User: What surface does this small binder cover on its target, a PDC sensor domain-containing protein from Oligoflexus sp.?

Target: MILQRLLPAFLWVMAILPFEARALDMTADQSKKLEVLIKQVNDWAKNPELVAAVRDYNSKGRASTQDMDQDKWATLTIMDPIVKDLRSNATAKFLQNKKSEVMSEGFVSGADGTKVGFLSKTSNWSHKGKPKHDEPMAGKTWIGQPEKDASTGLSQVQFALPILDAGQPIGSLVIGVAVNKL

Starting binder: MSSNEFATVEELKDGLVRMTVFGSAETLAVRRKDGKVYAYVKGFDSKVEAFESKDLEEARKIFIEITKDDNDFEEWLKLLDEALKIVAKNQ

Computed backbone of the complex, before any changes:
């Protein structure tokens, strides 16, 4: 019976392999403030210029990203002209004008989940198949799990809203909320 | 906007200096390593991107290019000045 050799190895692996991100509990006060914030964002997410930008993207596409896929997207950096354009176009400028100490992340996706504009490059080119896009496309608000990112020290919760054109979901808006600022 | 909590510079282990502006989707960091200067950028759910540069002046140009379209660009400029002075003194 060689349990002592196995015990140190098993305990080491089980005990010292922390998860990459950790769930956070929000206080009741923070949750109430988040509800107020979601209502405010829902009001300005109806902005006709934002709706028109998503509509135009869905119908016309964008030549510079016409052949984009996840493999190509993963090779790009925030210094690539394609990414710079998505961080500085009309949609991105709209997000810049709405961001705050509390709402520091934002991105807009078209119907296929691909990016119309954002405050910062997303890891995914398309969020189709993910709740933060699919729930809004079904006309629903999505609220994610609050998390702390150990590498940056930032705590965030995301929510997503439909972008509606005459009542029809045509895209999604994701907002990242700094939990410690609620 | 609180002026003293709006933007922070924090010196971390291994000479890494982290810059945060509330209201920005990115966190920036810089350090010297192996005779080079490395500029780092990360969003909340994105991977860290690293940009190698030969000196602090090149790193500053990279950070300016990253932050120039941010509505808080003037705050970023103040943080960049502070962070690069710390890196210069530590190396």
């Amino acid at each position: 019976m060689i349990l002592q050799r196995l015990l140190p190895a098993f305990l080491w692996v089980m005990a010292i392999l922390p998860f990459e991100a950790r769930a956070l509990d929000m206080t009741a006060d923070q949750s109430k403030k988040l509800e107020v914030l979601i209502k405010q964002v829902n009001d300005w997410a109806k902005n006709p210029e934002l709706v028109a930008a998503v509509r135009d993207y869905n119908s016309k596409g964008r030549a510079s990203t016409q052949d984009m896929d996840q493999d190509k997207w993963a090779t790009l950096t925030i210094m690539d002209p394609i990414v710079k354009d998505l961080r500085s176009n009309a949609t991105a400028k709209f997000l810049q004008n709405k961001k705050s100490e509390v709402m520091s992340e934002g991105f807009v996706s078209g119907a296929d989940g691909t990016k119309v504009g954002f405050l910062s490059k997303t890891s995914n080119w398309s969020h189709k198949g993910k709740p933060k896009h699919d729930e809004p496309m079904a006309g629903k608000t999505w609220i994610g799990q609050p998390e702390k990112d150990a590498s940056t020290g930032l705590s965030q919760v995301q929510f997503a809203l439909p972008i509606l054109d005459a009542g029809q979901p045509i895209g999604s808006l994701v907002i990242g909320v700094a939990v410690n600022k609620l | 906007m609180s002026s003293n909590e709006f933007a922070t510079v924090e010196e971390l282990k291994d000479g890494l200096v982290r810059m945060t502006v509330f209201g920005s989707a990115e966190t920036l960091a810089v350090r010297r390593k192996d005779g080079k200067v490395y500029a780092y950028v990360k969003g909340f759910d994105s991977k860290v991107e690293a940009f190698e540069s030969k000196d602090l002046e090149e790193a500053r140009k990279i950070f300016i290019e990253i932050t120039k379209d941010d509505n808080d660009f003037e705050e970023w400029l103040k943080l960049l000045d502070e962070a690069l002075k710390i890196v210069a003194k530590n190396q």

Advisor: It covers a patch of strands, loops and helix that mixes hydrophobic and charged side chains. Every structure and binding outcome here is computed, not measured.

User: The binder's strand residue R18 hydrogen-bonds to the backbone of target T152. Is predicted binding gained or reduced with R18Y?

Advisor: Reduced, so the starting design remains the current lead. Tyrosine makes no steady target contact, probably because it cannot reach that backbone as the long, flexible arginine does.

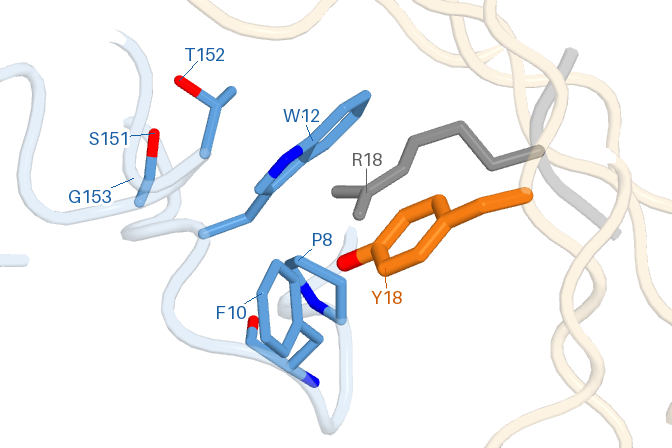
R18Y near target S151, T152 and G153, with the old side chain gray, the new one orange and target residues blue. Dashes in these pictures mark polar contacts in a single prediction; the text counts only contacts that most of the models share.

User: Binder A25 shares a backbone hydrogen bond with target S104 and rests against L119 and S120. Binder E65 meets target M79 and salt-bridges K84, while binder D69 touches target S88. Could A25I/E65D/D69N cost the binder some grip?

Advisor: Yes, the predicted grip loosens sharply, and no reliable binding arrangement emerges. Isoleucine may crowd alanine's spot, or the shorter aspartate may miss target K84, but the replacements cannot be judged separately.

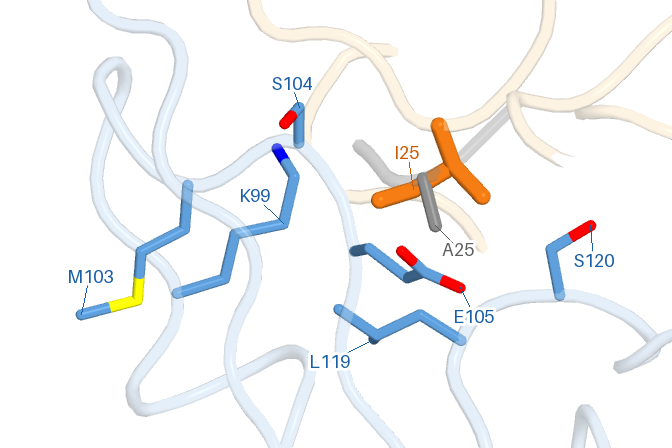
A25I beside target S104, L119 and S120.

User: Binder loop residue F22 lies against target E101 and K181. Does F22W retain, exceed or fall short of the current lead's binding?

Advisor: It exceeds it in the prediction and becomes the current lead. Tryptophan keeps both contacts and adds target L154, A178 and N180, so its larger ring probably covers surface that phenylalanine leaves open. Binder T20 and T27 also come to touch target L154 and T152, respectively.

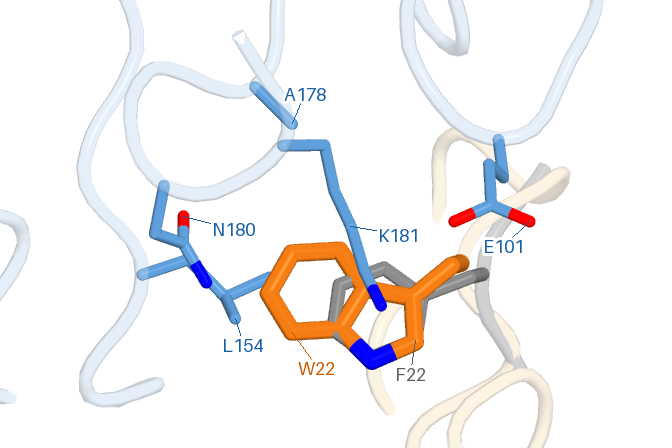
F22W among target E101, L154, A178, N180 and K181.

User: With that strand residue T27 resting on target T152, is binding gained or reduced by T27V?

Advisor: Greatly reduced, by prediction. Valine still touches T152, but the binder shifts, and its W22 and K42 lose target E101 and D149, respectively. The local contact does not explain why trading a hydroxyl for a methyl costs so much.

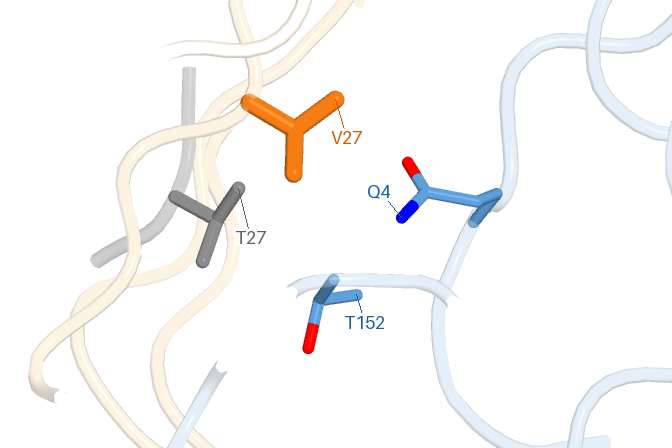
T27V near target T152.

User: Binder loop residue N71 lies against target Q96 and hydrogen-bonds to both Q96 and N97. Could N71Q weaken the hold?

Advisor: Yes, the modelled hold is much weaker. Glutamine instead touches target K99 and bonds to its backbone, while binder W22 loses target E101 and A178. One extra methylene seems to put the amide out of register with its original partners.

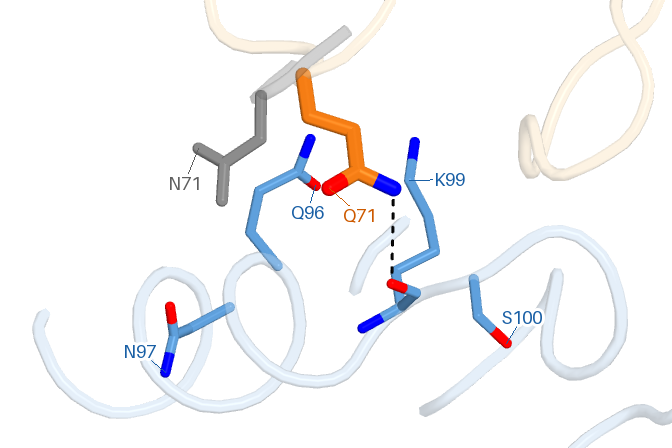
N71Q beside target Q96, N97 and K99.

User: The binder's strand residues T20 and T27 touch target L154 and T152, and its helix residue T67 has no steady partner. Does T20I/T27V/T67V match, beat or trail the current lead?

Advisor: It trails far behind in predicted binding. I20 and V27 keep those partners, and V67 only grazes target R87. Binder G23 and A25 lose backbone bonds to target K99 and S104, but no single replacement can be blamed.

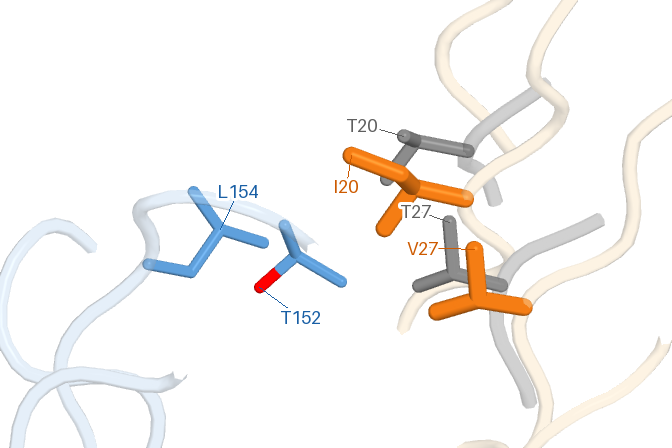
T27V and T20I with target T152 and L154.

User: Binder loop residue D70 forms a salt bridge with target K99. Is binding gained or reduced with D70N?

Advisor: The prediction is a steep reduction. Asparagine merely brushes target Q96 and K99, and several contacts around target T152 disappear. Since the two side chains are nearly the same shape, the negative charge is probably what matters.

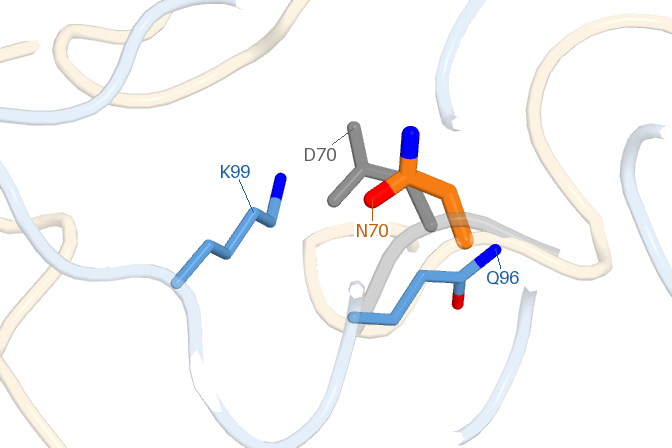
D70N near target Q96 and K99.

User: Binder T20 touches target L154. Binder E26 salt-bridges target R87, hydrogen-bonds to S120 and touches I78, and binder F44 lies against target E147, D149 and Q156. Could T20Y/E26D/F44L loosen the grip?

Advisor: Yes, the computed grip is far looser, with no trustworthy placement on the target. A shorter acid might miss target R87, leucine offers less surface than phenylalanine, and tyrosine might crowd the strand, though these are guesses.

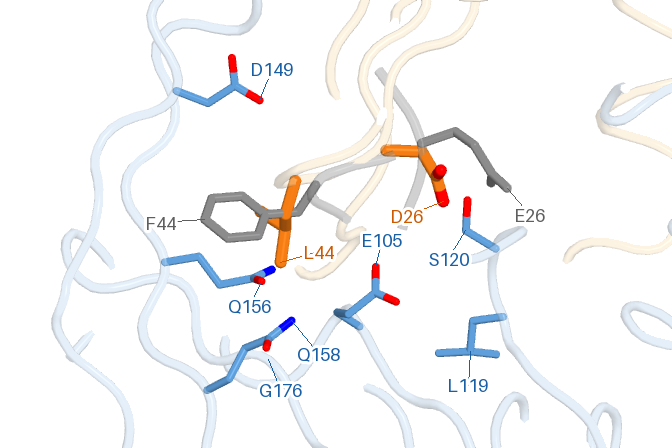
E26D and F44L near target S120, D149 and Q156.

User: On the binder's helix, E65 meets target M79 and K84, and I66 touches target I78 while its backbone bonds to R87. Binder D69 sits on target S88. Does E65Y/I66W/D69L retain, exceed or fall short of the current lead's binding?

Advisor: It falls far short in the prediction, and its position on the target is uncertain. Losing two acids and adding bulk plausibly suits this basic stretch of the target poorly.

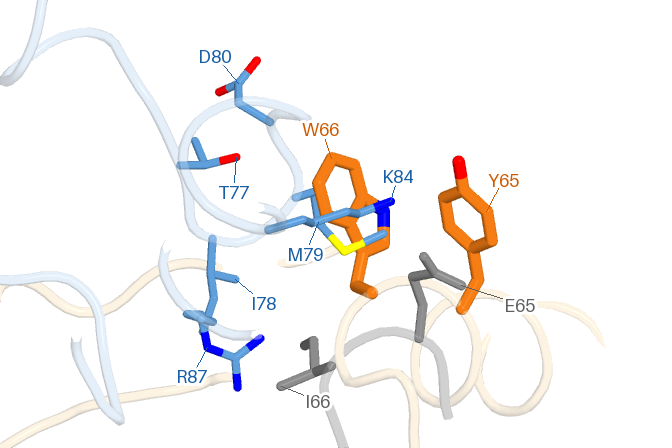
I66W and E65Y by target I78, M79, K84 and R87.

User: Binder A25 bonds to target S104 and touches E105 and L119. Binder D45 bonds through its backbone to target S123 and salt-bridges K132, and binder F51 covers target T77, I78 and M79. Is binding gained or reduced with A25L/D45Y/F51Y?

Advisor: Predicted binding is heavily reduced, and no dependable complex appears. All three side chains grow, so crowding is possible. Both variants that enlarge A25 fare badly, but neither isolates it.

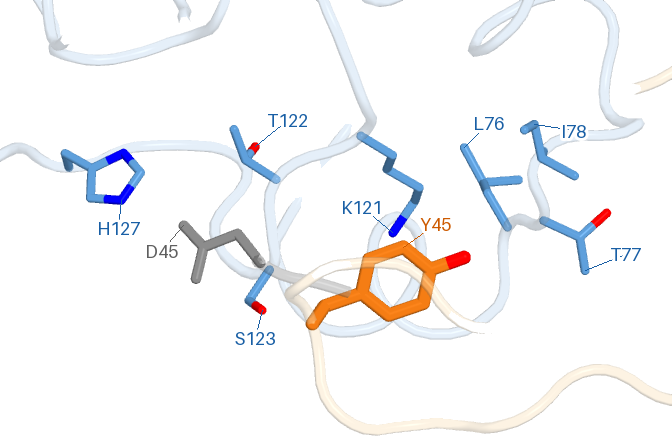
D45Y near target K121, T122, S123 and H127.

User: Binder W22 spans target E101, L154, A178, N180 and K181, binder D45 engages target S123 and K132, and binder D69 touches target S88. Could W22N/D45N/D69T cost some grip?

Advisor: Yes, the expected grip loosens. N22 keeps only target K181, N45 moves to target E147 and D149, and T69 stays on S88. Losing the broad ring is a likely contributor, in line with the F22W round, though it is not separated here.

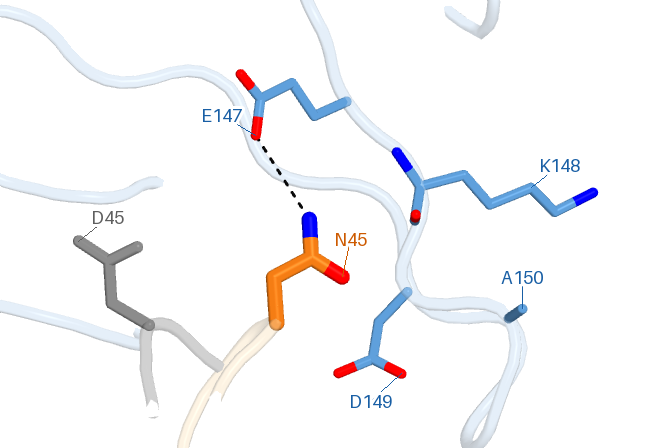
D45N beside target E147 and D149.

User: Binder loop residue F44 rests on target E147, D149 and Q156. Does F44M match, beat or trail the current lead?

Advisor: It trails in modelled binding. Methionine touches target E105 and Q156, while binder K42 loses its packing against target D149. A flat, rigid ring may brace this region better than a flexible chain.

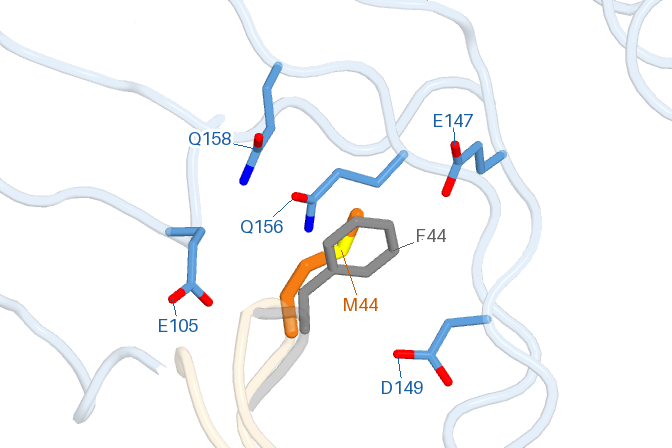
F44M among target E105, E147, D149 and Q156.

User: Besides those F44 contacts, binder strand residue E49 touches target T77 and I78 and bonds to the I78 backbone, and binder D69 meets target S88. Is binding gained or reduced with F44T/E49W/D69Y?

Advisor: Sharply reduced in the prediction, with no credible docking arrangement. Removing the ring at 44 fits the F44M result, but either new aromatic could also interfere.

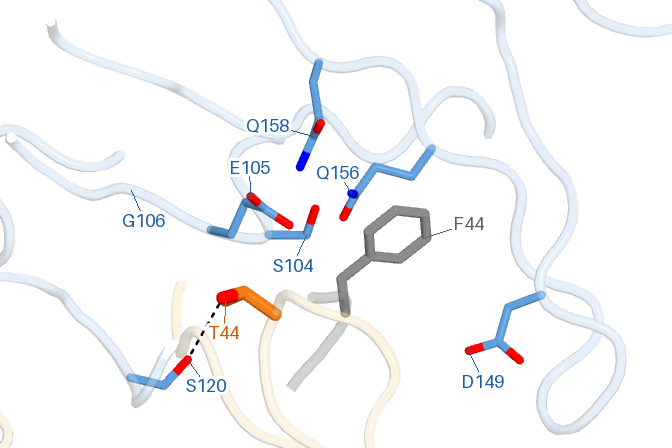
F44T near target E105, D149 and Q156.

User: Binder S2, in the opening loop, has no steady target contact, while T20 and T27 touch target L154 and T152. Could S2I/T20I/T27V weaken the hold?

Advisor: No, the predicted hold tightens, and this becomes the current lead, with W22 retained. I2 has no steady partner, and I20 and V27 keep theirs. Binder F44 adds target S155, while binder A25 loses its bond to target S104. Isoleucine may suit the hydrophobic L154, yet T20I/T27V does badly alongside T67V, as does T27V alone. The contacts do not explain the reversal, so the credit belongs to the combination.

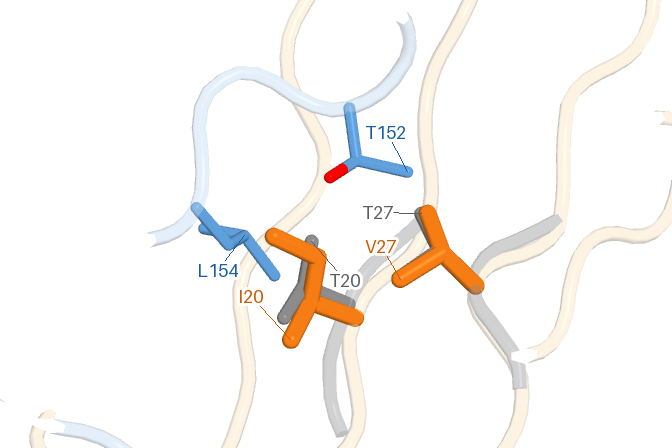
T27V and T20I against target T152 and L154.

User: Binder loop residue D72 salt-bridges target K99. Does D72M retain, exceed or fall short of the current lead's binding?

Advisor: It falls far short, as computed. Methionine finds no steady partner, and binder E26 loses its packing on target I78 and S120. As with D70N, removing an acid beside this lysine appears costly.

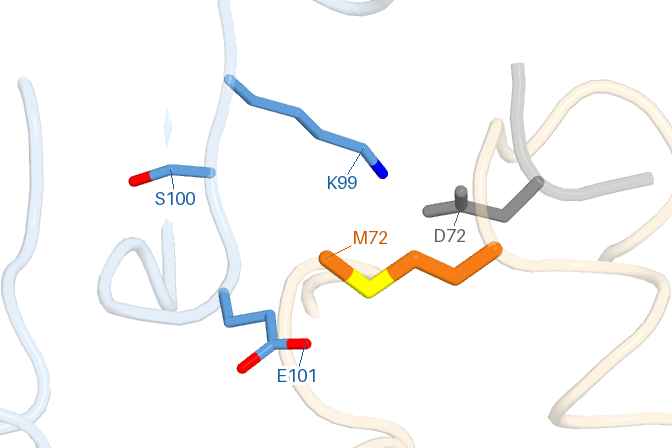
D72M near target K99, S100 and E101.

User: Which design comes out best overall?

Advisor: The one carrying S2I/T20I/F22W/T27V. It has a confidently modelled interface and is predicted to bind far better than the start.

Its sequence: MISNEFATVEELKDGLVRMIVWGSAEVLAVRRKDGKVYAYVKGFDSKVEAFESKDLEEARKIFIEITKDDNDFEEWLKLLDEALKIVAKNQ

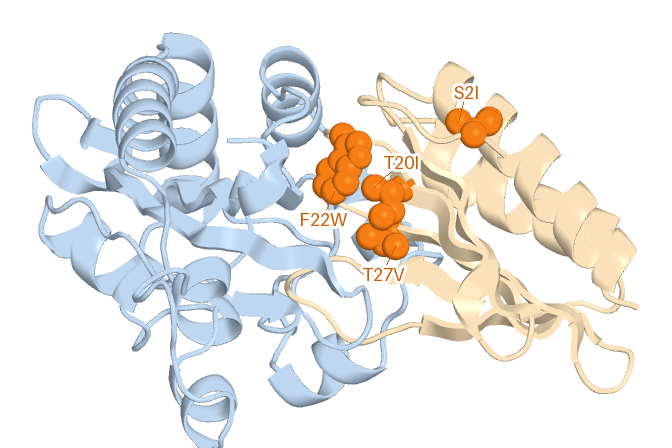
The whole final complex, with the target pale blue, the binder pale orange and side chains that differ from the start as orange spheres.

User: What does this target want from a binder?

Advisor: The predictions favor a broad aromatic at binder position 22, with tryptophan covering target L154, A178 and their neighbors. They favor acids at 70 and 72 for target K99, asparagine at 71 for target Q96 and N97, arginine at 18 for the target T152 backbone, and phenylalanine at 44 against target D149 and Q156. Hydrophobic I20 and V27 are favored only in the combination with I2.

With less certainty, since they change only in groups, the predictions support keeping binder A25 small, E26 and E65 paired with target R87 and K84, and E49, F51 and I66 around target I78. They argue against neutralizing the acids at 70 and 72, lengthening N71, giving up the rings at 22 or 44, or adding bulk at several interface positions at once.